Student: The target is a single-stranded DNA-binding protein from Spirochaetia: MNNLNSVLLEGNLVRNPEEVIIGENATTMAKFGIAVNRYFKNAQAEPVEEVMFITIQAWGSLAKSCLQYLEKGRGVRVVGRLRQERWTDKDGGNRERIVVVAEHVEFKSDGSNKNKQESLPDEIPFDQEVAM

The starting design is a 94-residue minibinder: GAERERLLRELIAAARRYLRLLQDYRDDEDYPEIAALLREIASGRVPSPGEARNQIIAAAALAYEHQEEMDPELYEAFQEFHRAINRYYRLLQQ

How does it sit on the target?

Tutor: It has no reliably predicted placement. All structures and binding effects here are computed, with nothing measured. This design is our first template, the best so far, on which edits are made.

Student: What happens with isoleucine in place of the binder's Tyr64 and leucine in place of Arg87?

Tutor: Predicted binding is about the same, so the template stays. These positions lie in helices 3 and 4, but neither design docks convincingly enough to compare contacts.

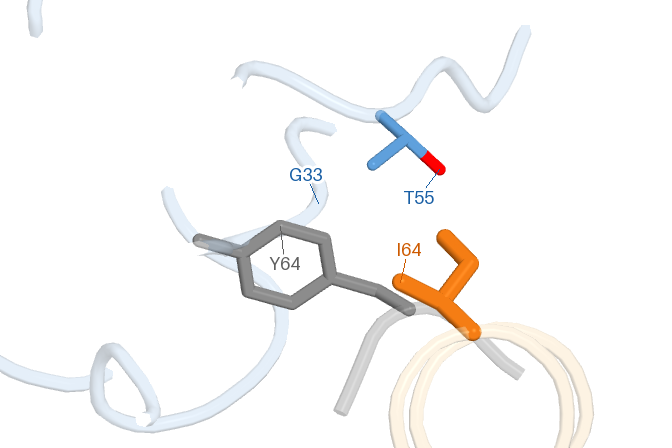
Isoleucine in place of Tyr64 near target Gly33 and Thr55, with the old binder laid onto the new pose (old side chain gray, new orange, target blue). Throughout, dashed lines are the polar contacts of just the one model drawn; only those that persist from model to model count as bonds in the text.

Student: And methionine in place of Ala60, aspartate in place of Glu65 and alanine in place of Glu80?

Tutor: This mutant is predicted to boost binding greatly and becomes the template. A defined pose emerges: on helix 3, Met60 rests against target Phe53, and Asp65 forms a salt bridge with target Arg15. Ala80, on helix 4, makes no lasting contact. Hydrophobic packing and charge pairing plausibly help, though no edit is isolated.

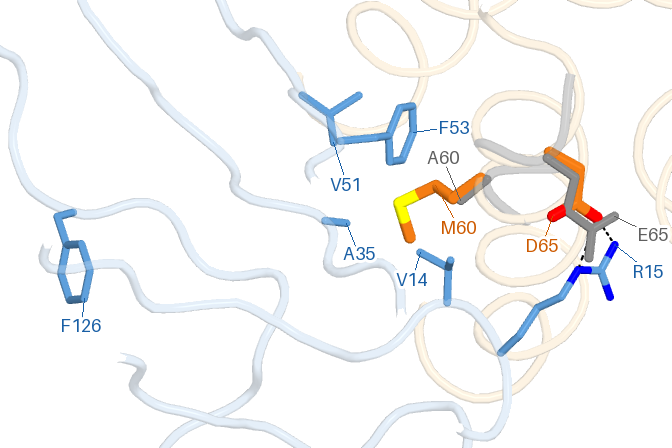
Methionine in place of Ala60 and aspartate in place of Glu65, with target Arg15 and Phe53.

Student: What about methionine in place of Arg90?

Tutor: It is expected to reduce affinity, so Arg90 stays. From helix 4, arginine lies against target Tyr39 and pairs with target Glu49. Methionine, shorter and uncharged, keeps neither contact.

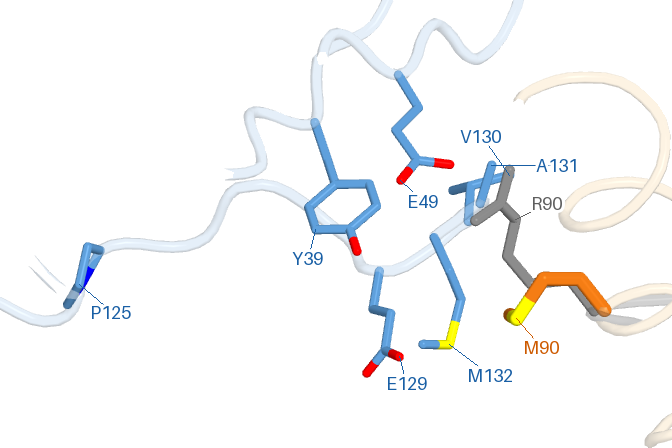
Methionine in place of Arg90, with target Tyr39 and Glu49.

Student: Methionine in place of Gln79, with phenylalanine in place of His82?

Tutor: Predicted binding is weaker, and both are dropped. The new helix 4 side chains touch target Val51, but Gln79's hydrogen bond to that residue's backbone disappears, as does His82's contact with target Glu49. Binder Phe78 and Asn86 also lose contacts. This strand seems to need polar partners too.

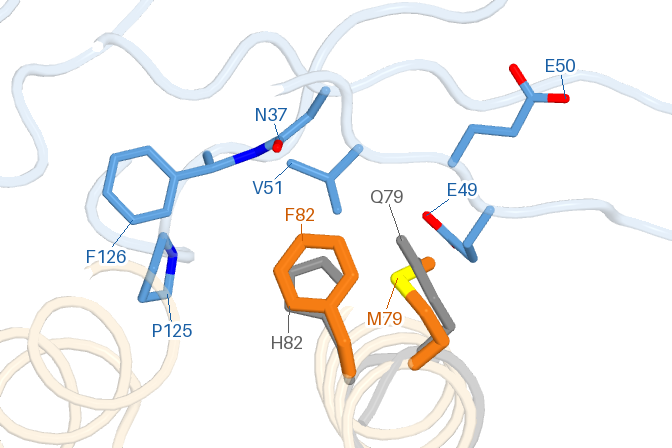
Methionine in place of Gln79 and phenylalanine in place of His82, with target Glu49 and Val51.

Student: How does aspartate in place of Ala61 fare?

Tutor: It is predicted to destabilize the complex severely, so Ala61 remains. This helix 3 alanine nestles against target Val14 and Arg15; with aspartate, no dependable pose survives. Despite the nearby arginine, the spot is probably too tight for a carboxylate.

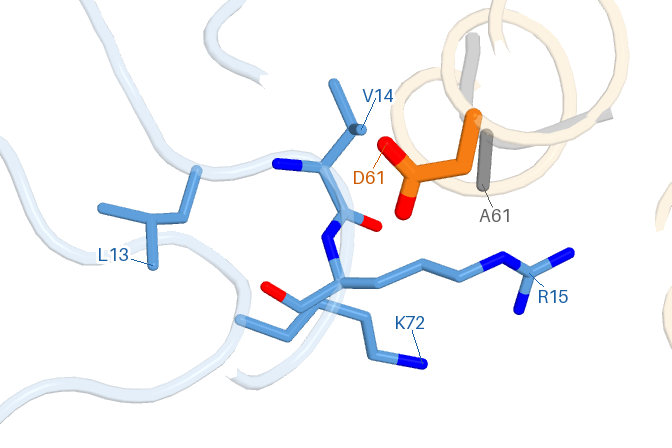
Aspartate in place of Ala61, laid onto the earlier pose, with target Val14 and Arg15.

Student: Tyrosine in place of Met60, with glutamate in place of Asp65?

Tutor: The pair is expected to enhance affinity and is carried forward. Methionine reaches only target Phe53, whereas tyrosine's broad ring also covers Val14, Ala35 and Val51. Glu65 preserves the salt bridge to target Arg15. Fuller coverage of that hydrophobic patch is a likely reason, although the edits come together.

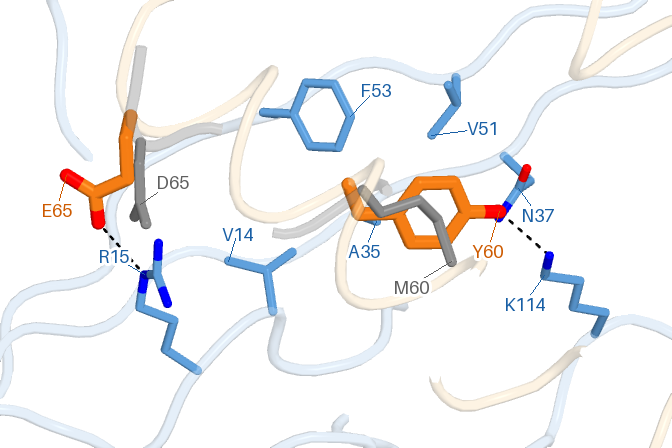
Tyrosine in place of Met60 and glutamate in place of Asp65, with target Val14, Arg15, Ala35, Val51 and Phe53.

Student: What of glutamine in place of Glu65 and phenylalanine in place of Gln67?

Tutor: Predicted binding is much weaker; the template stands. The salt bridge to target Arg15 becomes a hydrogen bond. In the binder's loop, Gln67 grazes target Phe53, while Phe67 finds no steady partner. Losing the charge pair may matter, but either edit could contribute.

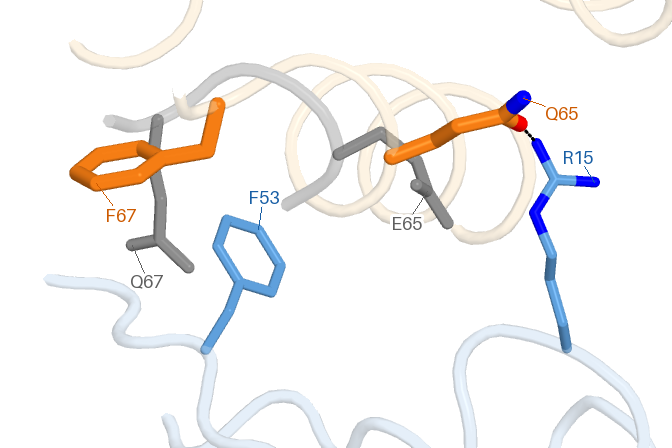
Glutamine in place of Glu65 and phenylalanine in place of Gln67, with target Arg15 and Phe53.

Student: And phenylalanine in place of Leu62?

Tutor: Expected affinity is essentially unchanged, and Leu62 stays. Neither side chain at this helix 3 position engages the target, which may explain the tolerance.

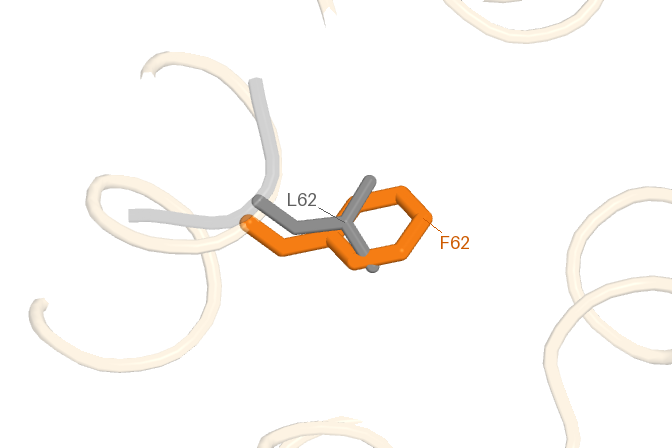
Phenylalanine in place of Leu62, with no target residue close enough to draw.

Student: What does leucine in place of Gln55 do?

Tutor: It is predicted to diminish binding sharply and is discarded. The pose becomes uncertain, although Gln55, in helix 3, has no persistent target contact. The contacts don't explain this loss.

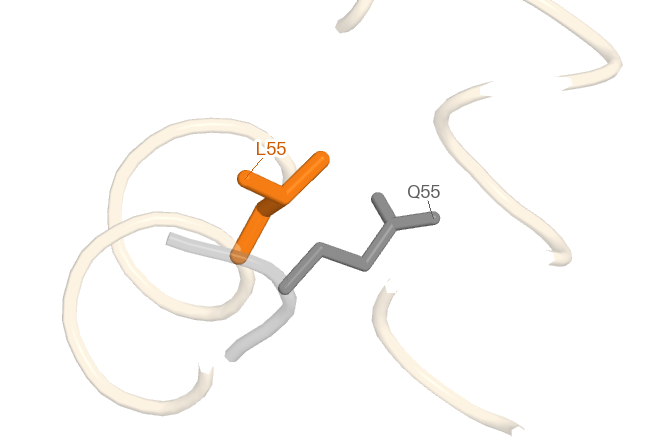
Leucine in place of Gln55, with no target residue within drawing range.

Student: How about lysine in place of Asn86?

Tutor: This edit is predicted to stabilize the complex and joins the template. On helix 4, asparagine hydrogen-bonds to target Glu49. Lysine still lies against that residue but hydrogen-bonds to target Asn37, and the pose shifts. Its longer reach and positive charge may suit this acidic neighborhood.

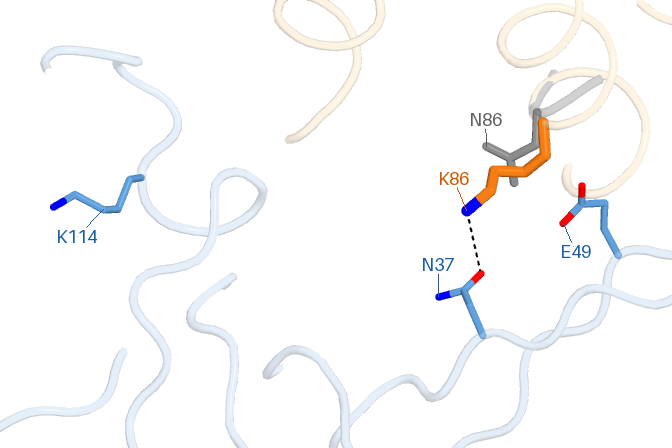
Lysine in place of Asn86, with target Asn37 and Glu49.

Student: Glutamate in place of Ile57, methionine in place of Tyr60 and glutamine in place of Glu65?

Tutor: Together they are expected to reduce affinity greatly, so none is kept. Glu57 gains a salt bridge to target Lys72 but loses isoleucine's contact with Val14. Met60 retains only target Phe53, giving up tyrosine's wider packing and hydrogen bond to Asn37. Gln65 merely hydrogen-bonds to target Arg15. Elsewhere, polar contacts come and go; the gains apparently cannot offset the losses.

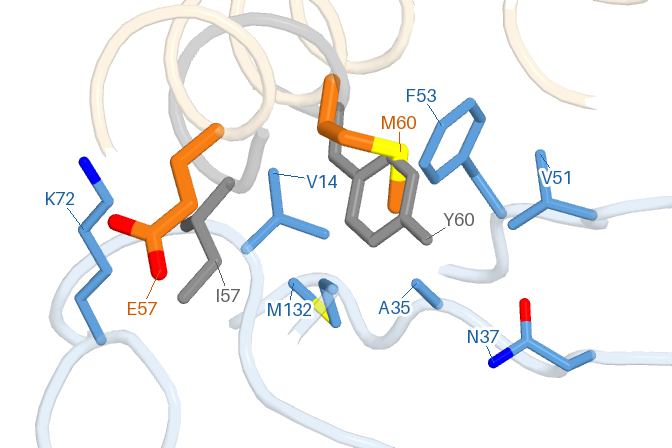
Glutamate in place of Ile57 and methionine in place of Tyr60, with target Val14, Phe53 and Lys72.

Student: What about lysine in place of Glu29 and glutamate in place of Arg87?

Tutor: Predicted binding holds roughly level, leaving the template as it is. Glu29, in a loop, pairs with target Arg15, whereas lysine puts a like charge beside it. Position 87 only skims the target around Pro47 either way. That loop salt bridge seems dispensable, unless the second edit compensates.

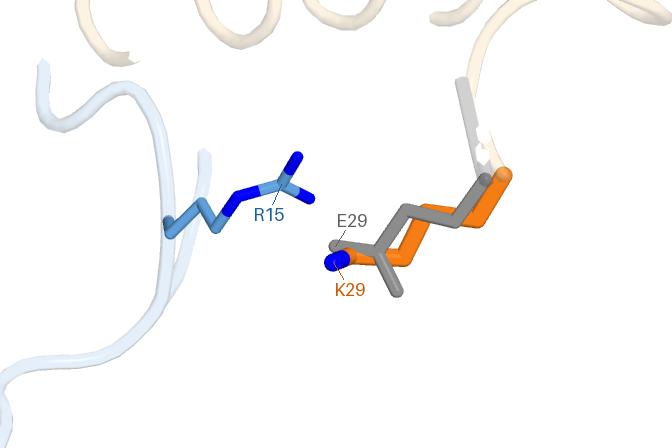
Lysine in place of Glu29, with target Arg15.

Student: Aspartate in place of Glu73, glutamate in place of Arg83 and arginine in place of Lys86?

Tutor: These helix 4 edits are predicted to diminish binding and are set aside. Position 73 stays out of contact. Arg86 gains a salt bridge to target Glu49 but lacks lysine's hydrogen bond to Asn37. Glu83, like the arginine before it, touches target Glu49, so repulsion may contribute.

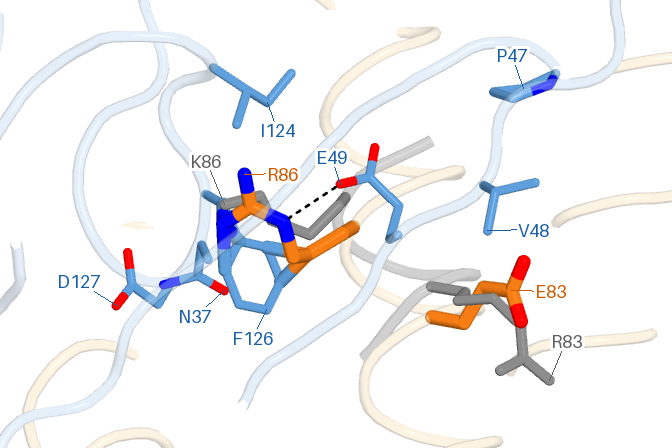
Glutamate in place of Arg83 and arginine in place of Lys86, with target Asn37 and Glu49.

Student: And leucine in place of Gln55 on the present template?

Tutor: Predicted binding is again weaker, so Gln55 stays. Neither residue holds the target directly. Binder Ile57 loses target Val14, while Glu29 and Ile56 gain packing against target Arg15 and Pro121, respectively. The effect may be indirect, through how helix 3 sits.

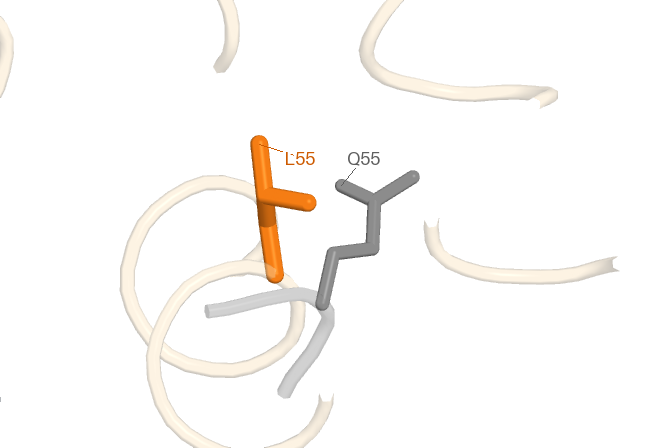
Leucine in place of Gln55, with no target residue near enough to show.

Student: Threonine in place of Arg53, with tyrosine in place of Glu65?

Tutor: This mutant is predicted to destabilize the complex and is not retained. On helix 3, the short threonine loses arginine's hydrogen bond to the backbone of target Gly73. Tyr65 leans on target Arg15 without pairing charges. The pose moves, and binder Lys86 loses its bond to target Asn37. Either edit could be responsible.

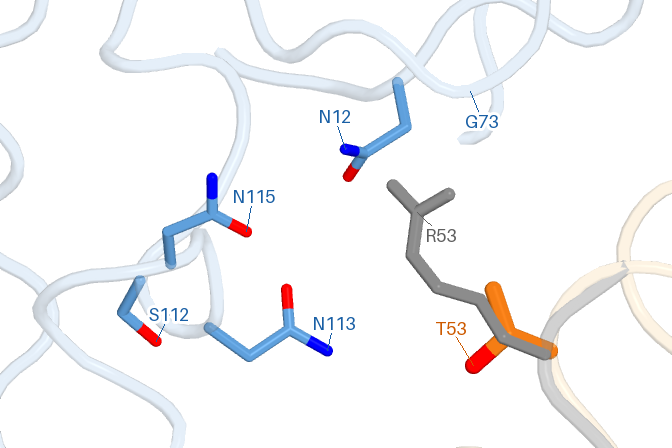
Threonine in place of Arg53, with target Asn12 and Gly73.

Student: Methionine in place of Arg53, arginine in place of Glu65 and glutamate in place of Arg90?

Tutor: Predicted binding is far weaker, and the template is unchanged. No credible pose remains. Methionine cannot supply the hydrogen bond to target Gly73, and the charge reversals would presumably repel target Arg15 and Glu49, the former salt-bridge partners.

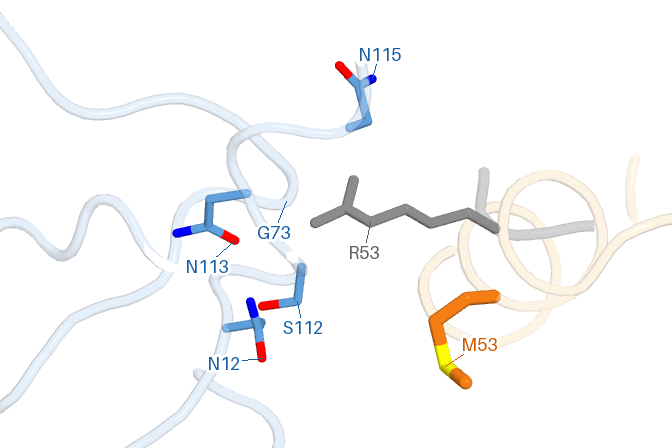
Methionine in place of Arg53, laid onto the earlier pose, with target Asn12 and Gly73.

Student: Which design is best overall?

Tutor: The current template: GAERERLLRELIAAARRYLRLLQDYRDDEDYPEIAALLREIASGRVPSPGEARNQIIAAYALAYEHQEEMDPELYEAFQAFHRAIKRYYRLLQQ

It carries tyrosine in place of Ala60, alanine in place of Glu80 and lysine in place of Asn86. Predicted binding is far stronger than at the start, with a confidently modelled interface.

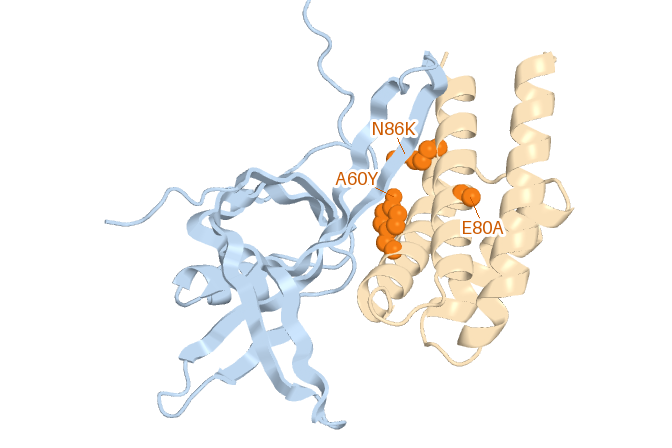
The final complex, with the target pale blue, the binder pale orange and side chains differing from the start as orange spheres.

Student: So what does this target want from a binder?

Tutor: The predictions favor a hydrophobic center with polar edges. On helix 3, Ile57, a small Ala61 and aromatic Tyr60 and Tyr64 cover the target patch around Val14 and Phe53. An acid at 65 pairs with target Arg15, and Arg53 reaches the backbone of target Gly73.

On helix 4, they favor Phe78 against target Val51 and Phe53, hydrogen-bonding side chains at 79 and 82, and positive Arg83, Lys86 and Arg90 around target Glu49.

They disfavor aspartate at 61, methionine at 90 and leucine at 55, even though that last position lacks direct contact. Combinations that remove the acid at 65, or make 79 and 82 hydrophobic, also weaken predicted binding.